Side-chain swaps in an antibody against single-stranded DNA-binding protein

The target is a single-stranded DNA-binding protein from Burkholderiales: MIDALISGRLYGVAKRGTGKTGNTYTTAKVKVASGSGETLLCSVIAFDEKAQAALLALDDGDSVALSGSLTPKVYEDKNGATRPSLDLVAHAILTAYHVKHKRQAMTGGGDGN

The starting antibody Fv, numbered sequentially along each chain: VH: QVQLQESGPGLVKPSETLSLTCTVSGFSVSDYEVHWVRQAPGKGLEWLGVILTDEDTYYNTPFTSRLTISVDTSKNQFSLKLSSVTAADTAVYYCARDDQLPLDHWGQGTLVTVSS VL: EIVLTQSPDFQSVTPKEKVTITCRASQSVYPLLHWYQQKPDQSPKLLIKHADTLESGIPSRFSGSGSGTDFTLTINSLEAEDAATYYCQQSFSNIWTFGQGTKLEIK

Every structure and binding outcome here is computed, not measured.

Round 1. Light N94, in CDR-L3, rests against target L41 and hydrogen-bonds to its backbone and to target S43 and S85. Would light N94→L tighten or loosen the grip on the target?

Prediction: Tighten it. Leucine gives up those bonds and only grazes target L41 and S85. However, light S93 now hydrogen-bonds to target K73 and D87, and heavy T64 meets target D77, so the benefit may be indirect. This variant becomes the running best.

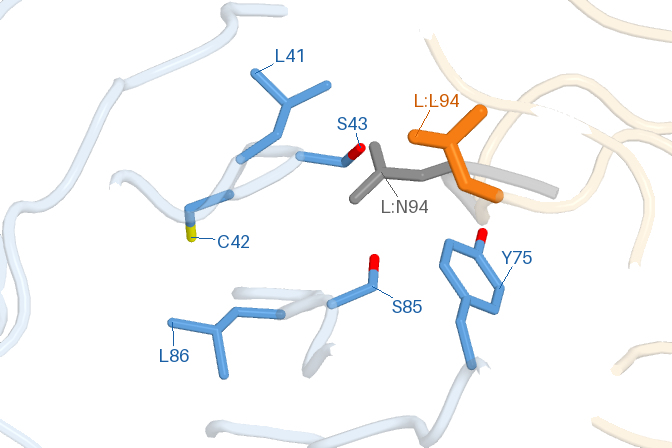
Light N94→L near target L41, S43 and S85, with the old side chain gray, the new one orange and target residues blue. Throughout, dashed lines are the polar contacts of just the one model drawn; the description keeps to bonds found in a majority of the models.

Round 2. Light L94 just brushes target L41 and S85. What would you expect light L94→V to do to binding, if anything?

Prediction: Probably weaken it. Valine fits against both residues, and heavy E33 and T64 reach target K29 and K78 respectively, but light S93 loses its hydrogen bonds. Perhaps leucine positions that neighbor better than valine or asparagine does. Light L94 stays.

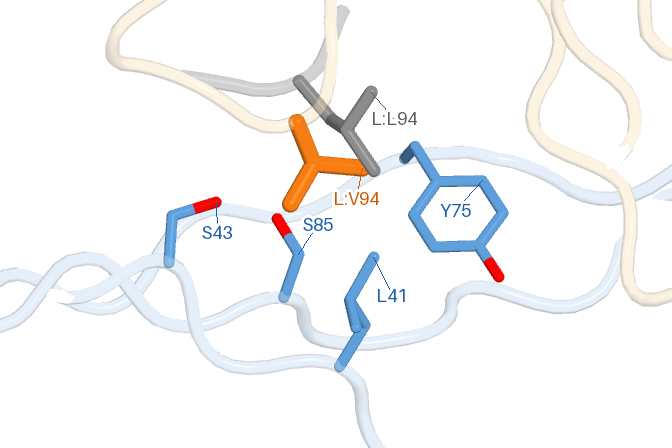
Light L94→V near target L41, S43, Y75 and S85.

Round 3. Heavy Q100, in CDR-H3, lies against target K15. Does binding survive heavy Q100→D intact?

Prediction: Yes, and it improves. Aspartate touches the same lysine. No salt bridge appears, but a negative charge near a positive one plausibly helps. The swap joins the running best.

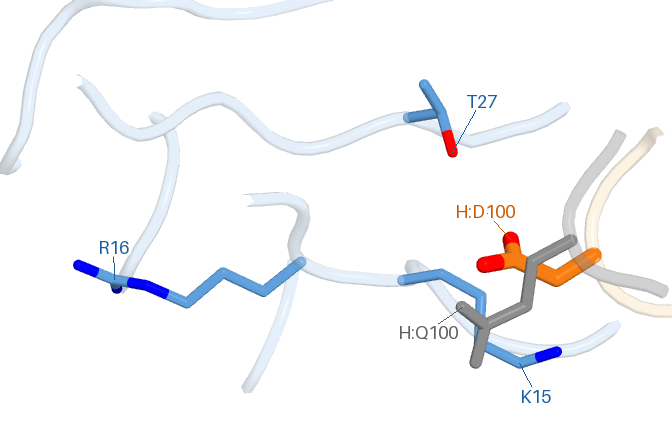
Heavy Q100→D near target K15, R16 and T27.

Round 4. Heavy T53, in CDR-H2, hydrogen-bonds to target Y11 through both backbone and side chain. Pick the word for binding after heavy T53→R: stronger or weaker?

Prediction: Neither; about equal. Arginine keeps the backbone bond and trades the other for packing against Y11, while the heavy T57 backbone bonds to target R83. These changes may cancel out. Threonine stays.

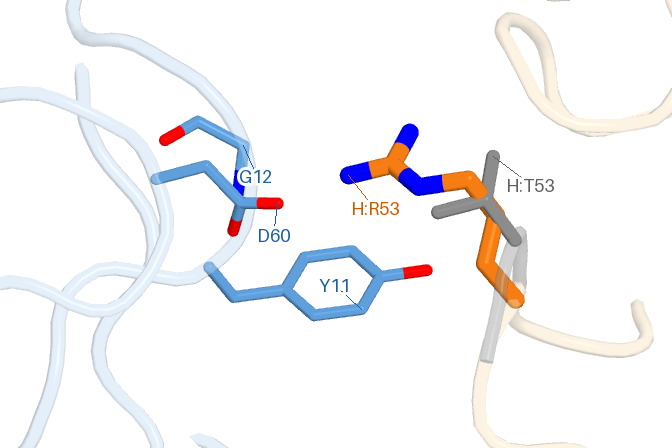
Heavy T53→R near target Y11, G12 and D60.

Round 5. Heavy D54, also in CDR-H2, forms a salt bridge with target K31. Would heavy D54→S tighten or loosen the grip?

Prediction: Loosen it greatly. The variant cannot be placed reliably on the target, so its contacts are unknown. Losing the charge that pairs with K31 is the likely cause. Aspartate stays.

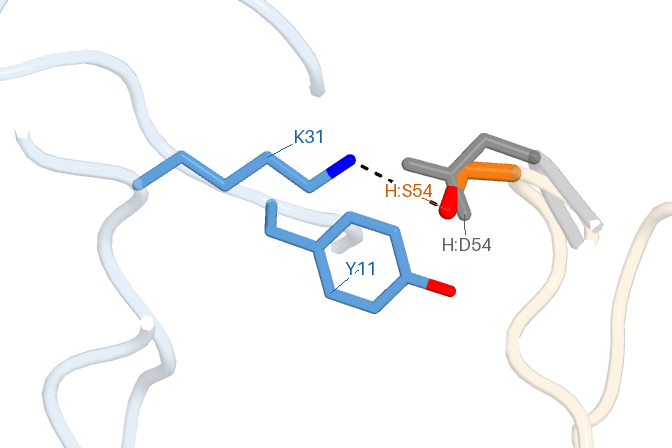
Heavy D54→S near target Y11 and K31.

Round 6. Further along CDR-H2, heavy Y58 leans on target L41 and Y75. What, if anything, should heavy Y58→F do to binding?

Prediction: Probably weaken it. Phenylalanine keeps both contacts and adds target R83, so the contacts don't explain the drop. The missing hydroxyl may matter, and tyrosine is retained.

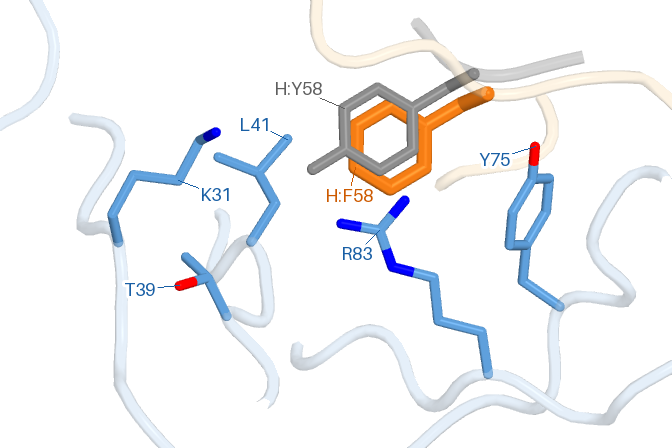
Heavy Y58→F near target L41, Y75 and R83.

Round 7. Light T53, in CDR-L2, scarcely reaches target T18. Does binding survive light T53→Q intact?

Prediction: Yes, and it gets stronger. Glutamine hydrogen-bonds to the backbone of T18, probably because its longer side chain spans a gap that threonine cannot. Heavy D54 also settles against target Y11. The running best takes on light Q53.

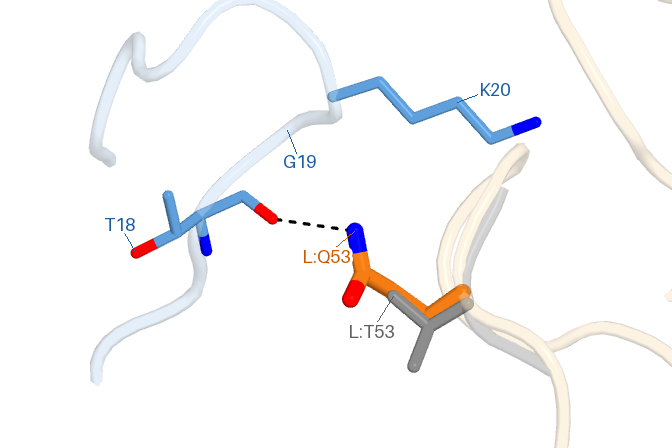
Light T53→Q near target T18, G19 and K20.

Round 8. On the heavy chain, T53 still has its backbone and side-chain bonds to target Y11. Which word fits binding after heavy T53→Q: stronger or weaker?

Prediction: Neither; much the same. Like arginine, glutamine keeps the backbone bond and lies against Y11. Heavy D56 gains a salt bridge to target R83, while heavy D54 slips off Y11. The threonine hydroxyl seems replaceable, but the running best is unchanged.

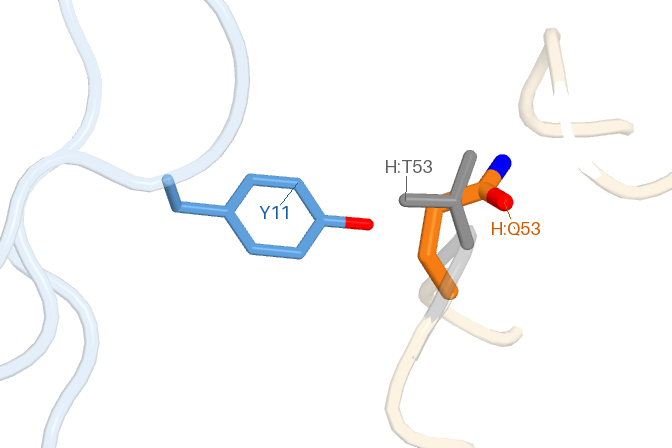
Heavy T53→Q beside target Y11.

Round 9. Heavy D100 sits against target K15. Would heavy D100→L tighten or loosen the hold on the target?

Prediction: Loosen it sharply. Leucine still touches K15. Heavy D56 and Y58 pick up target R83, and light F92 loses its packing against target S43. With aspartate ahead of glutamine and leucine far behind aspartate, this spot seems to reward negative charge over greasy contact. Heavy D100 stays.

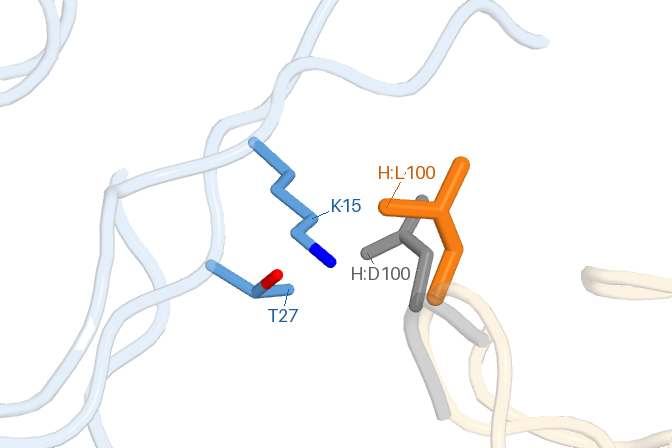
Heavy D100→L near target K15 and T27.

Round 10. Heavy D54 now touches target Y11 as well as pairing with target K31. What would you expect heavy D54→T to do to binding?

Prediction: Probably weaken it, by a lot. No trustworthy bound arrangement emerges. As with serine, a hydroxyl appears to be a poor substitute for a carboxylate. The swap is dropped.

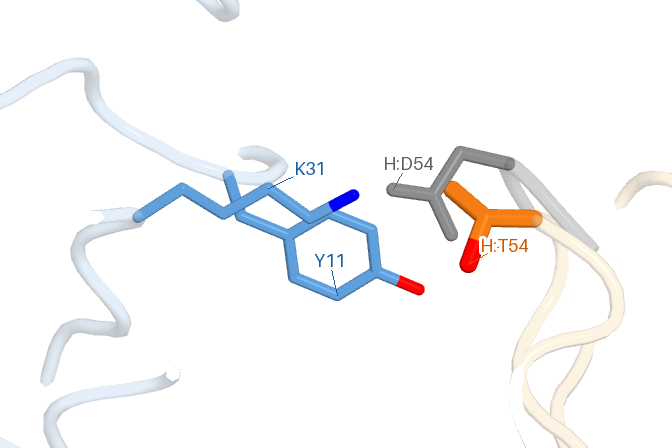
Heavy D54→T near target Y11 and K31.

Round 11. Heavy D54 therefore keeps its contacts with target Y11 and K31. Does binding come through heavy D54→A intact?

Prediction: No, it weakens severely. The antibody's placement is again uncertain. Serine, threonine and alanine all lack the negative charge, which points to the salt bridge as the important feature. Aspartate remains.

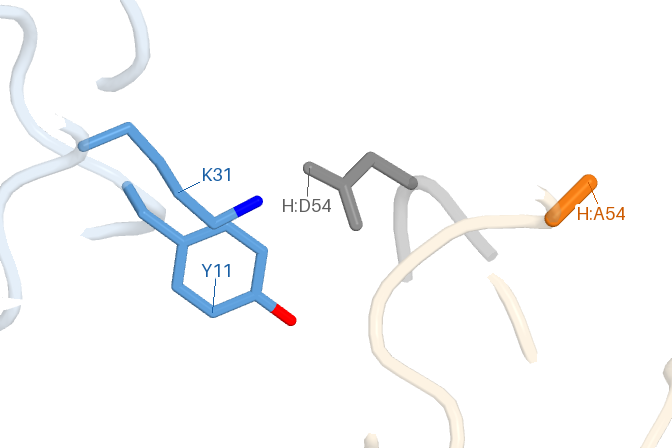
Heavy D54→A, laid onto the earlier design's pose, near target Y11 and K31.

Round 12. Heavy D98, in CDR-H3, makes no lasting contact with the target. Pick the word for binding after heavy D98→E: stronger or weaker?

Prediction: Stronger. Glutamate forms a salt bridge with target K29. The charge is the same, so the extra methylene probably supplies the necessary reach. Heavy E98 enters the running best.

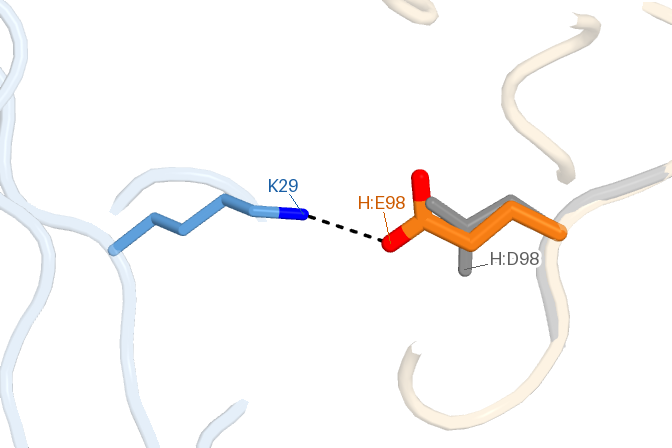
Heavy D98→E beside target K29.

Round 13. Light W96, in CDR-L3, has no consistent partner on the target. Would light W96→Y tighten or loosen the grip?

Prediction: Loosen it. Tyrosine finds no steady partner either, while light F92 loses its hold on target S43 and light S93 loses its bond to target D87. The larger tryptophan ring may brace the loop for those neighbors, and it stays.

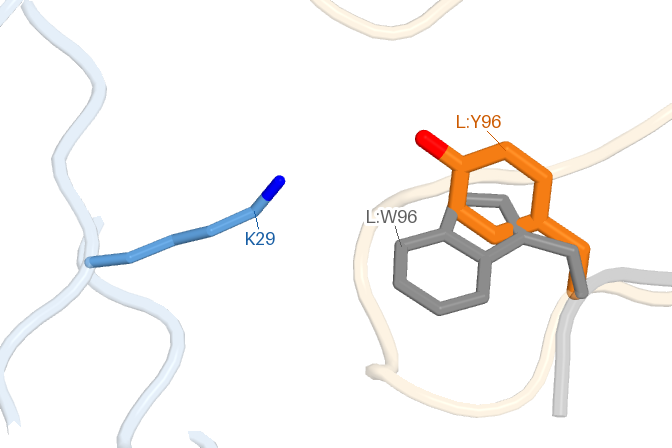
Light W96→Y near target K29.

Round 14. In the same loop, light F92 nestles against target S43, I45 and D87, and its backbone hydrogen-bonds to S43. What, if anything, would light F92→M do to binding?

Prediction: Probably nothing. Methionine no longer packs against S43 but preserves the backbone bond and the I45 and D87 contacts. A flexible hydrophobic side chain apparently serves about as well as the ring. The running best keeps phenylalanine.

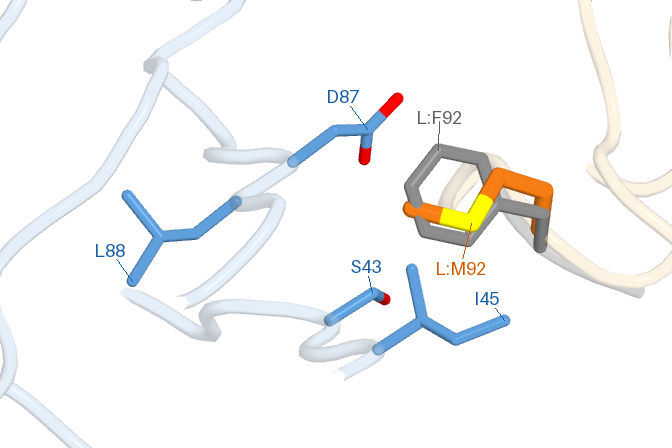
Light F92→M near target S43, I45 and D87.

Round 15. Heavy L101, in CDR-H3, rests on target T27. Does binding survive heavy L101→F intact?

Prediction: No, it weakens greatly. Phenylalanine touches target T27 and K29, heavy D99 pairs with target K15, and heavy D100 bonds to T27. Yet heavy D54 loses target Y11, and light L32 loses target I45. The bulkier ring may push other parts of the interface out of position. Leucine stays.

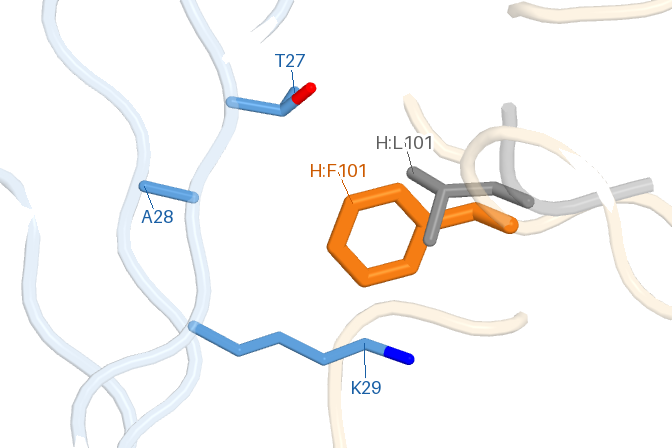
Heavy L101→F near target T27, A28 and K29.

The best design overall combines light N94→L, heavy Q100→D, light T53→Q and heavy D98→E. It is predicted to bind far better than the start, and its interface is modelled with confidence.

Its sequence: VH: QVQLQESGPGLVKPSETLSLTCTVSGFSVSDYEVHWVRQAPGKGLEWLGVILTDEDTYYNTPFTSRLTISVDTSKNQFSLKLSSVTAADTAVYYCAREDDLPLDHWGQGTLVTVSS VL: EIVLTQSPDFQSVTPKEKVTITCRASQSVYPLLHWYQQKPDQSPKLLIKHADQLESGIPSRFSGSGSGTDFTLTINSLEAEDAATYYCQQSFSLIWTFGQGTKLEIK

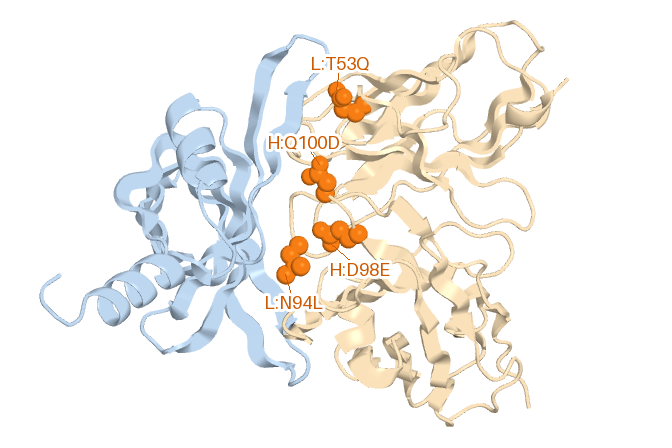
The whole final complex, with the target pale blue, the antibody pale orange and side chains that differ from the start as orange spheres.

So what does this target want from a binder? The site is mostly beta strand and dotted with lysines, and the predictions favor acidic side chains that reach them: aspartate at heavy 54 for target K31, glutamate at heavy 98 for target K29, and aspartate at heavy 100 beside target K15. They also favor glutamine at light 53, long enough to bond to the target T18 backbone.

For packing, the predictions prefer tyrosine at heavy 58, against target L41 and Y75, and leucine at heavy 101, against target T27. Light L94 and W96 hardly touch the target but seem to support neighbors that do. There is more freedom where a backbone bond persists: heavy 53 accepts threonine, arginine or glutamine, and light 92 accepts phenylalanine or methionine. Light Y30, P31 and L32 cover the hydrophobic patch around target I45, though no swap tests them.

The predictions argue most strongly against removing the charge at heavy 54, putting leucine at heavy 100 or enlarging heavy 101 to phenylalanine. They also disfavor the modest-looking heavy Y58→F, light L94→V and light W96→Y. A swap can add contacts and still lower predicted binding, so check what it does to the rest of the interface.